The starting design was a 78-residue minibinder that lay against the bacterial immunity protein Imm1, mainly by way of its second helix. Every structure and every verdict on binding here came from computation rather than experiment.

Target sequence: MIQLPIYEEFAHWLDDLLENNEMPEETQAYCFNLYEESDEDHIYGVQLVAAGEFDPGDKEGEWACEEVWSSGENIFTVDTSDEDDTGWSHAQELFREMAEEYLRNGKYADVIKGAKGIAMGFVDGDLEIIG

Starting binder: NAEIRAVIAQAQAILDAAAEERRRAGPRGERISATDTITVLKLLKRLRRLMRLTGADAYDTLDRLEEMLRELKSEPNQ

Modelled complex:
């Protein structure tokens, strides 16, 4: 079972991001792009992207490459090196739970939920639709 | 295949630029940026898809690009 001790940090990151940036009107979907920032240190990062396209049937997520806005180098990171499970699957589950909690209770959840769809996943893997 | 060559060239160009920037910075070089990492990962994913759809064999090139990215994601060798 995943504990979310860092959810409050994630939520503050996302609050600041959404508070300080206006999403383009052409935004069709949001995607939380996960990636392994440091293979040897077990550090994972997430970037938020607004896509101008949404195709839930495209599991590989080519639609998410049609970025109309990106958080760019503003990345939220999780260091799993001190945890029992440092694998990418655990990291993916952690980020999913945090993103889903934000969609339920986050300060700017309505901004994200206003899109046609919300996805997350490692950029070199398949995307999950979470909203 | 022109599309496969274009994707390879795009990924190579980003990785070459990141490697040059690290080399220019010397001891203060940093890891490849998050945006470059993500862009390369997306290009390599597209390359895998193109090879799957066309039957083209560029797996040696894919492996080399992946290794180059992995090296650039690491702290500079000391």
């Amino acid at each position: 079972m995943i504990q979310l001790p860092i959810y409050e940090e994630f939520a503050h990151w996302l609050d600041d991001l959404l508070e300080n940036n206006e999403m383009p009107e052409e935004t069709q979907a949001y995607c939380f792009n996960l990636y392994e920032e440091s293979d040897e240190d077990h550090i994972y990062g997430v970037q938020l992207v607004a896509a101008g396209e949404f195709d839930p049937g495209d599991k590989e997520g080519e639609w998410a490459c049609e970025e109309v806005w990106s958080s760019g180098e503003n990345i939220f990171t999780v260091d799993t090196s001190d945890e029992d499970d440092t694998g990418w699957s655990h990291a993916q589950e952690l980020f999913r739970e945090m993103a889903e909690e934000y969609l339920r209770n986050g300060k700017y959840a309505d901004v994200i939920k206003g899109a046609k769809g919300i996805a997350m996943g490692f950029v070199d893997g398949d995307l999950e639709i979470i909203g | 295949n022109a599309e496969i060559r274009a994707v390879i060239a795009q990924a190579q160009a980003i990785l070459d630029a990141a490697a040059e920037e690290r080399r220019r910075a010397g001891p203060r070089g940093e890891r490849i940026s998050a945006t470059d990492t993500i862009t390369v990962l997306k290009l390599l994913k597209r390359l895998r898809r193109l090879m799957r759809l066309t039957g083209a064999d560029a797996y040696d090139t894919l492996d080399r690009l992946e290794e180059m990215l992995r090296e650039l994601k690491s702290e500079p060798n000391q």

At the front of that helix, binder residues S33, A34 and T35 hydrogen-bonded to target E73. Further along, T37 and I38 rested on target Y35, and L41 on target V123 and D124. Binder K45 reached backbone atoms in the target's loops, while R31, K42, R46, R49, R52 and K73 formed salt bridges with its acidic surface. Each round altered the best design so far, called the reference, and was judged against it.

The first replacement, A34G, was predicted to diminish binding. Alanine had packed against target I75 and made a backbone hydrogen bond to target E73. Glycine only grazed the surface, and neighbouring T35 lost its own backbone bond too. Removing the methyl group probably cost both packing and helical stability, so the starting design remained the reference.

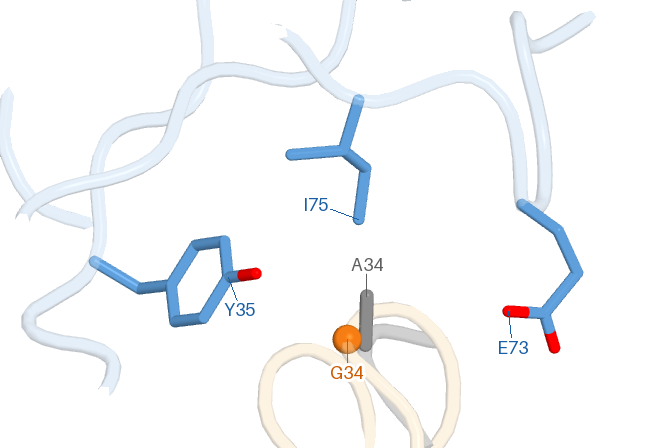
A34G is shown with the old side chain in gray, the new one in orange, and target Y35, E73 and I75 in blue. Dashes in these pictures mark polar contacts in a single prediction; the description keeps to bonds found in a majority of the models.

A34V/R52H/K73E was also predicted to diminish binding. Valine kept the backbone bond and packed against target Y35, E73 and I75. However, binder positions 52 and 73 lost their salt bridges to target E60 and D39. Giving up positive charge beside an acidic surface was a plausible cause, though valine's share could not be separated.

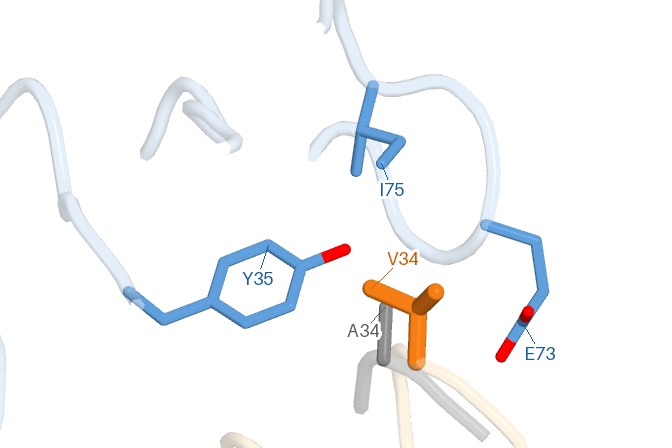
A34V is shown with target Y35, E73 and I75.

Next came T35V, which was predicted to boost binding and became the reference. Valine resembles threonine in shape, with a methyl in place of the hydroxyl. It gave up a side-chain hydrogen bond to target E73, kept the backbone one, and packed against both G72 and E73 of the target. Nonpolar contact apparently served this spot better than the hydroxyl had.

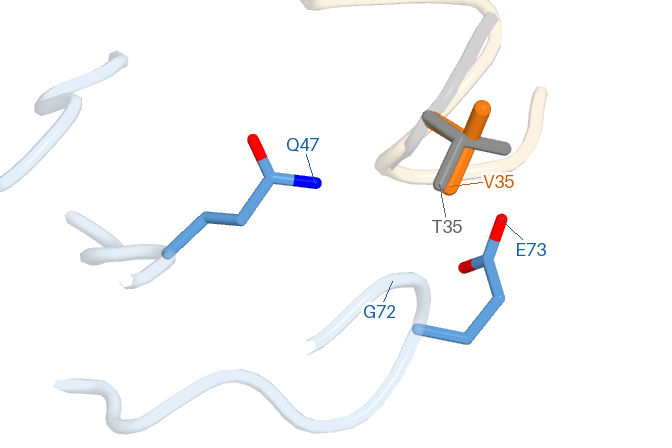
T35V is shown with target Q47, G72 and E73.

With A34L, the prediction was for sharply diminished binding. Leucine reached target E37 and I75, but binder positions 33, 34 and 35 all lost their hydrogen bonds to target E73, and V35 left target G72. New contacts from binder R31 and K42 did not compensate. The larger side chain seemed to pry this end of the helix from its seat.

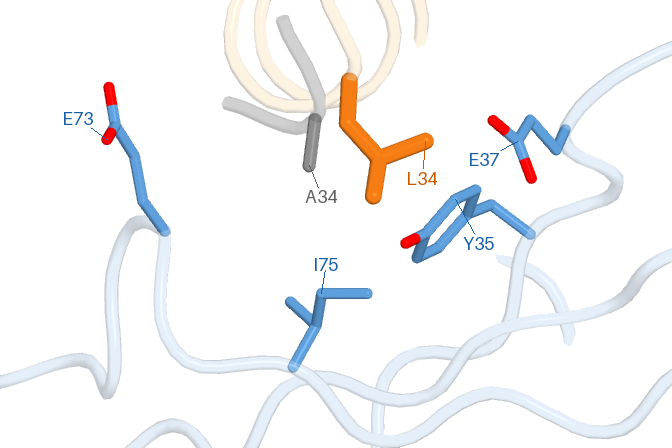
A34L is shown with target Y35, E37, E73 and I75.

A34T/K42T/R46S was predicted to diminish binding greatly. Threonine at 34 kept alanine's contacts and added a hydrogen bond to target Y35, although binder T37 slipped off that ring. At 42, threonine lost lysine's salt bridge to target E67 and most of its packing on V123. Position 46 only brushed target E62, before and after. The shortened residue 42 was one suspect among three.

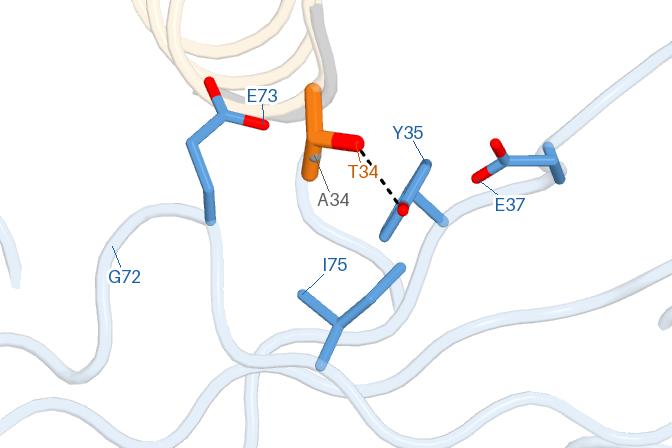
A34T is shown with target Y35, E37, G72, E73 and I75.

For S33R/A34G/K45N, predicted binding again diminished steeply. Arginine made a salt bridge to target E73, but glycine once more cost the backbone bonds there. Binder K45 had bonded to the backbone of target E60 and G125 and packed on D124, whereas the shorter asparagine bonded only to the V123 backbone. Two sites were thus disturbed together.

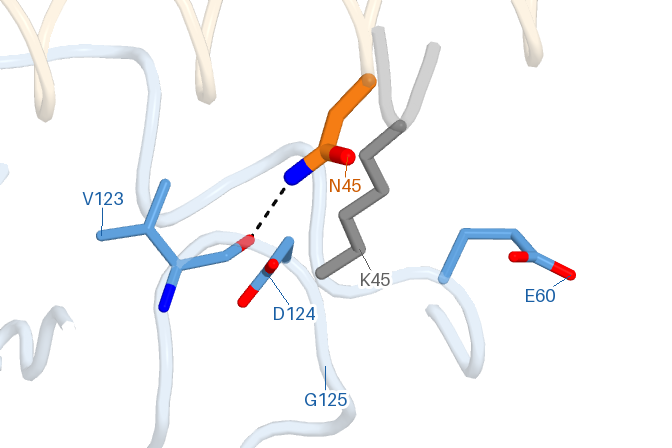
K45N is shown with target E60, V123, D124 and G125.

The combination K45M/R49F/R70K was predicted to diminish binding. Methionine lay against target D124 and G125 but had no amino group to supply lysine's hydrogen bonds. Phenylalanine surrendered the salt bridge to target E60, and position 70 stayed marginal. This patch appeared to favor charged tips over hydrophobic bulk.

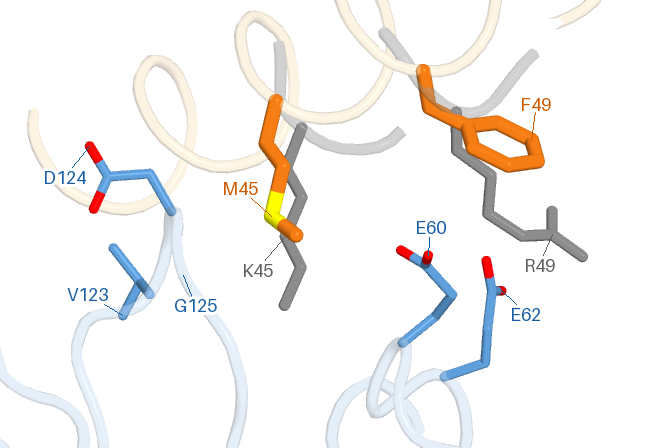
K45M and R49F are shown with target E60, E62, V123, D124 and G125.

K42T, now on its own, was predicted to diminish binding. Threonine touched target C65 but lost the salt bridge to E67 and the packing on V123. Lysine probably suited the site because its carbon chain could cover valine while its tip reached glutamate. The drop was smaller than with A34T/K42T/R46S, suggesting that the other replacements had added to that loss.

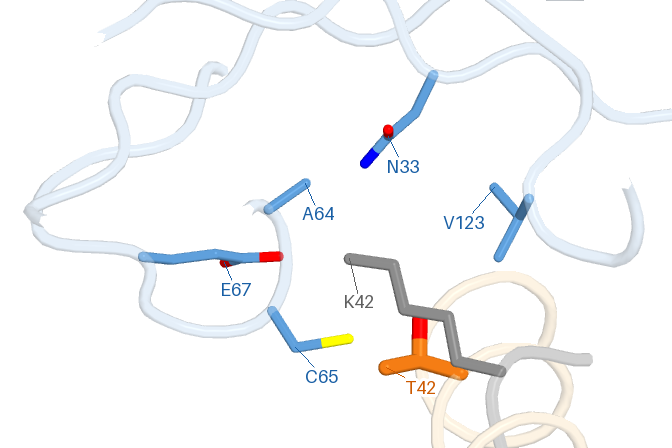
K42T is shown with target N33, A64, C65, E67 and V123.

R70L left predicted binding essentially unchanged. Arginine and leucine alike only skimmed target D39 from the binder's third helix, so this charge seemed to contribute little. The T35V design remained the reference.

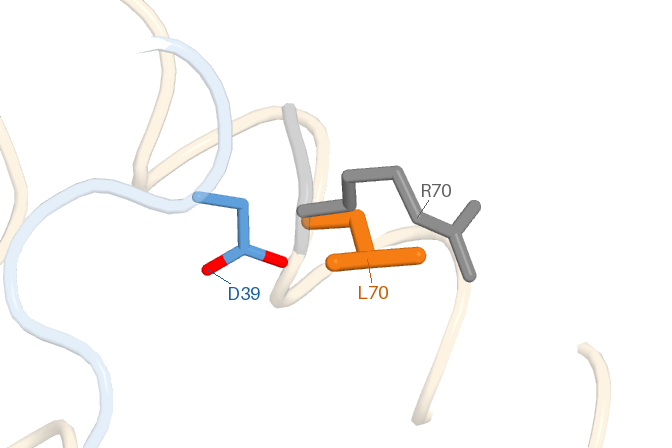
R70L is shown with target D39.

A large loss of binding was predicted for V35T/T37F/K73R. Restoring threonine undid valine's packing, and binder positions 34 and 35 both lost their backbone bonds to target E73. Phenylalanine still lay on target Y35, while arginine shifted from target E36 and D39 to E37. Binder L41 also came off target D124, hinting at a displacement along the helix that no single replacement could be blamed for.

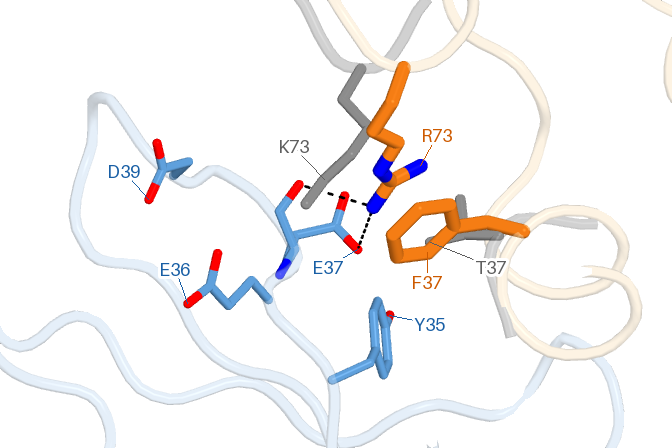
K73R and T37F are shown with target Y35, E36, E37 and D39.

L41W/K42H/R46Y was predicted to diminish binding severely, and the binder could no longer be placed reliably. Previously, L41 and K42 had both leaned on target V123, with K42 also paired to target E67. Three ring-bearing side chains may have crowded the interface, but there were no trustworthy new contacts to confirm it.

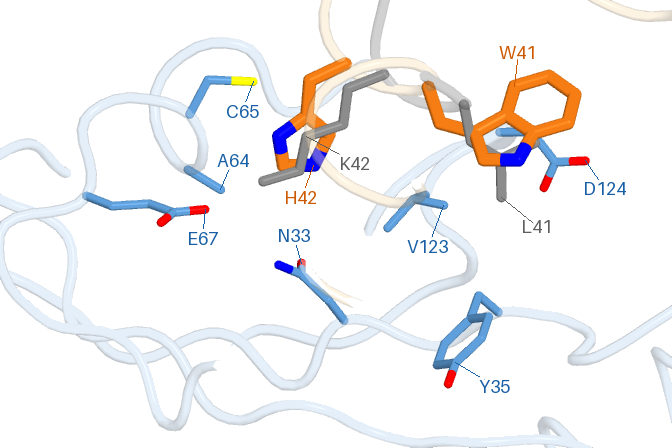
K42H and L41W are shown with target N33, Y35, A64, C65, E67, V123 and D124.

L41Y/R46I/S74T likewise brought a steep predicted loss and an uncertain placement. Binder R46 and S74 had been only fringe contacts, near target E62 and E40, whereas L41 had packed on target V123 and D124. That cast suspicion on the tyrosine, although R46 had been replaced in both this round and the previous one.

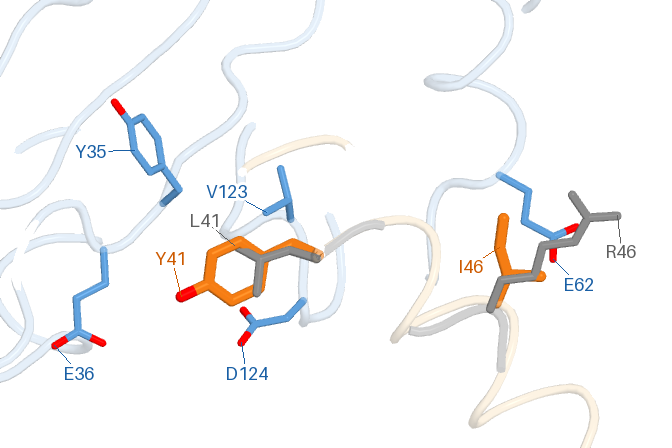
L41Y and R46I are shown with target Y35, E36, E62, V123 and D124.

T37N/S74R/E75D was predicted to boost binding, and all three replacements joined V35 in the reference. Asparagine kept threonine's packing on target Y35 and added a hydrogen bond to the target E36 backbone, which binder K73 released. Binder R31 switched its salt bridge from target E37 to D41. Position 74 still only brushed target E40, and 75 made no lasting contact. The asparagine amide offered the most direct explanation, but it was never tested alone.

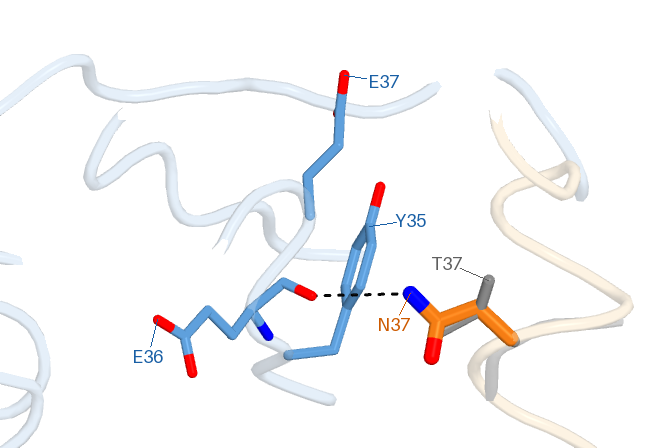
T37N is shown with target Y35, E36 and E37.

S33H/I38Y/R70N was predicted to diminish binding drastically, leaving no dependable model of the complex. Serine had bonded to target E73, and isoleucine had nestled against target Y35 and Q47. Since position 70 had already tolerated leucine, the added bulk at 33 or 38 seemed the likelier cause.

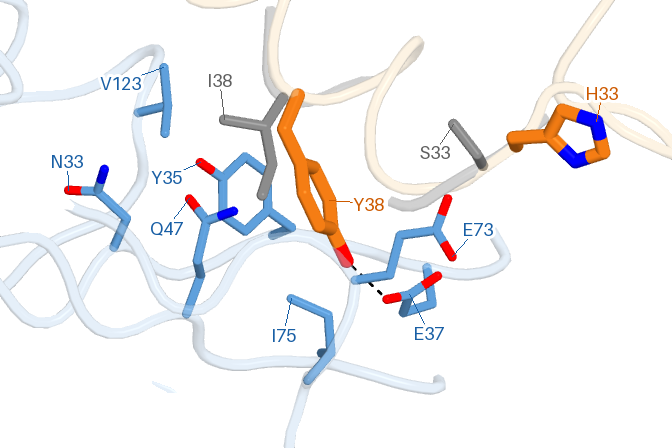
I38Y and S33H are shown with target N33, Y35, E37, Q47, E73, I75 and V123.

The single replacement V35A was predicted to diminish binding. Alanine retained the backbone bond and some packing with target E73, but no longer covered G72. Together with the threonine comparison, this suggested that the position benefited from both valine's size and its nonpolar character.

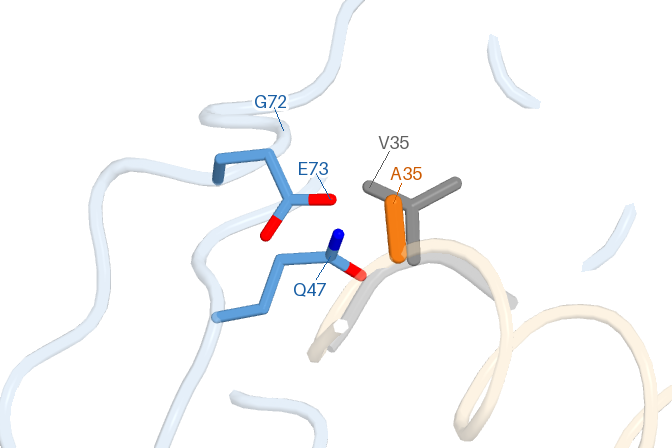
V35A is shown with target Q47, G72 and E73.

M68R made no appreciable difference to predicted binding and was not kept. Neither side chain on the third helix held a contact with the target, although binder R31 regained its salt bridge to target E37. Extra positive charge apparently offered little without a partner in reach.

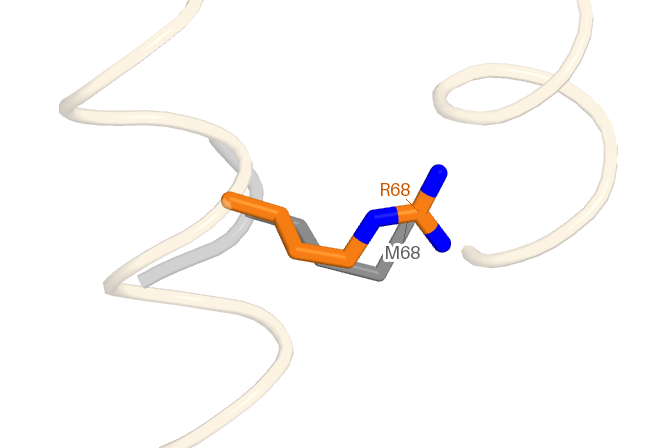
M68R is shown with no target residue close enough to be drawn.

Under L41K/R46M/K73A, predicted binding diminished sharply and the binder's position became uncertain. The replacements put a charge where leucine had packed on target V123, and removed the side chains that had formed salt bridges with target E62 and D39. Any of these could have mattered, and the model could not distinguish them.

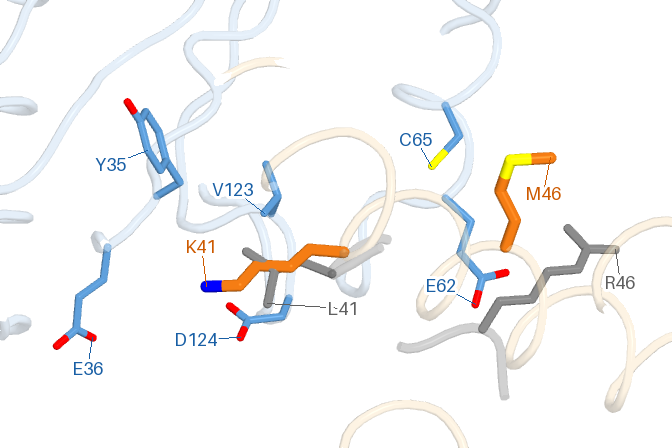
L41K and R46M are shown with target Y35, E36, E62, C65, V123 and D124.

N37M/K45S/R52H was predicted to diminish binding. Methionine stayed on target Y35 but lost the bond to the E36 backbone. Serine touched target D124 without making lysine's backbone bonds, and histidine lost the salt bridge to target E60. Binder A34 and L41 also shed some packing. The loss of polar links at three places plausibly added up, and the reference stood.

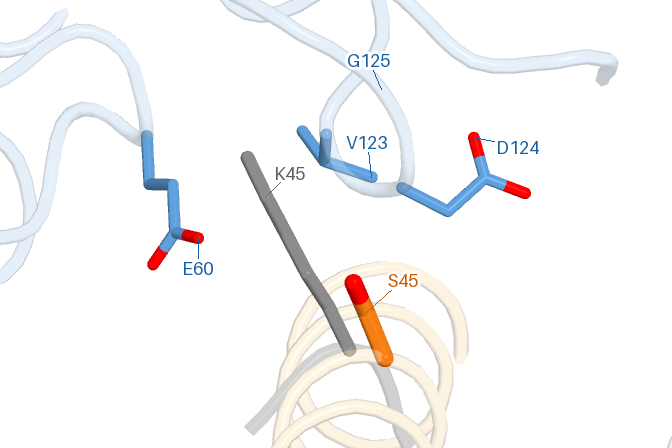
K45S is shown with target E60, V123, D124 and G125.

The best design overall therefore carried T35V/T37N/S74R/E75D. It had a confidently modelled interface and was predicted to bind far better than the start.

Final binder: NAEIRAVIAQAQAILDAAAEERRRAGPRGERISAVDNITVLKLLKRLRRLMRLTGADAYDTLDRLEEMLRELKRDPNQ

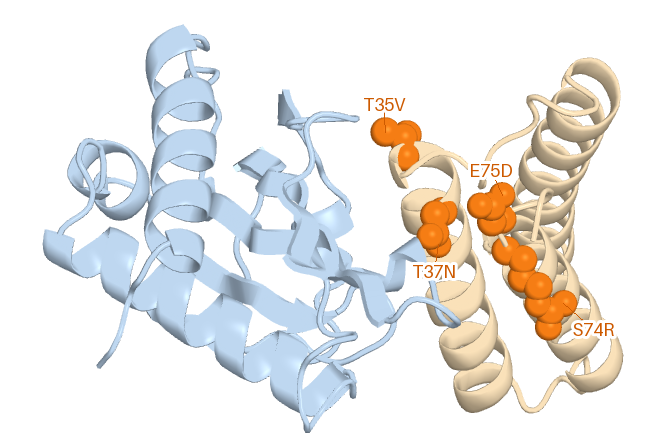
The whole final complex is shown with the target in pale blue, the binder in pale orange, and side chains that differ from the start as orange spheres.

For this target, the predictions favored a helix seated closely at its front end, with hydrogen bonds from binder positions 33 to 35 to target E73. Alanine suited 34 better than glycine or leucine, and valine suited 35 better than threonine or alanine. The best design also had asparagine at 37, bonding to the target backbone, and aliphatic I38 and L41 against target Y35 and V123. Aromatics at 38 or 41, or lysine at 41, accompanied the loss of a reliable complex, though always alongside other replacements.

Beyond that core, the predictions favored long, positive side chains with specific partners: K42 for target E67, K45 for the loop backbone at target E60 and G125, and R46, R49, R52 and K73 for target E62, E60 and D39. Of these, only K42 was tested alone. Charge at 68 or 70 mattered little. The changes to avoid, by these predictions, were those that crowded the close-packed face of the helix or stripped charge from residues that reached the target.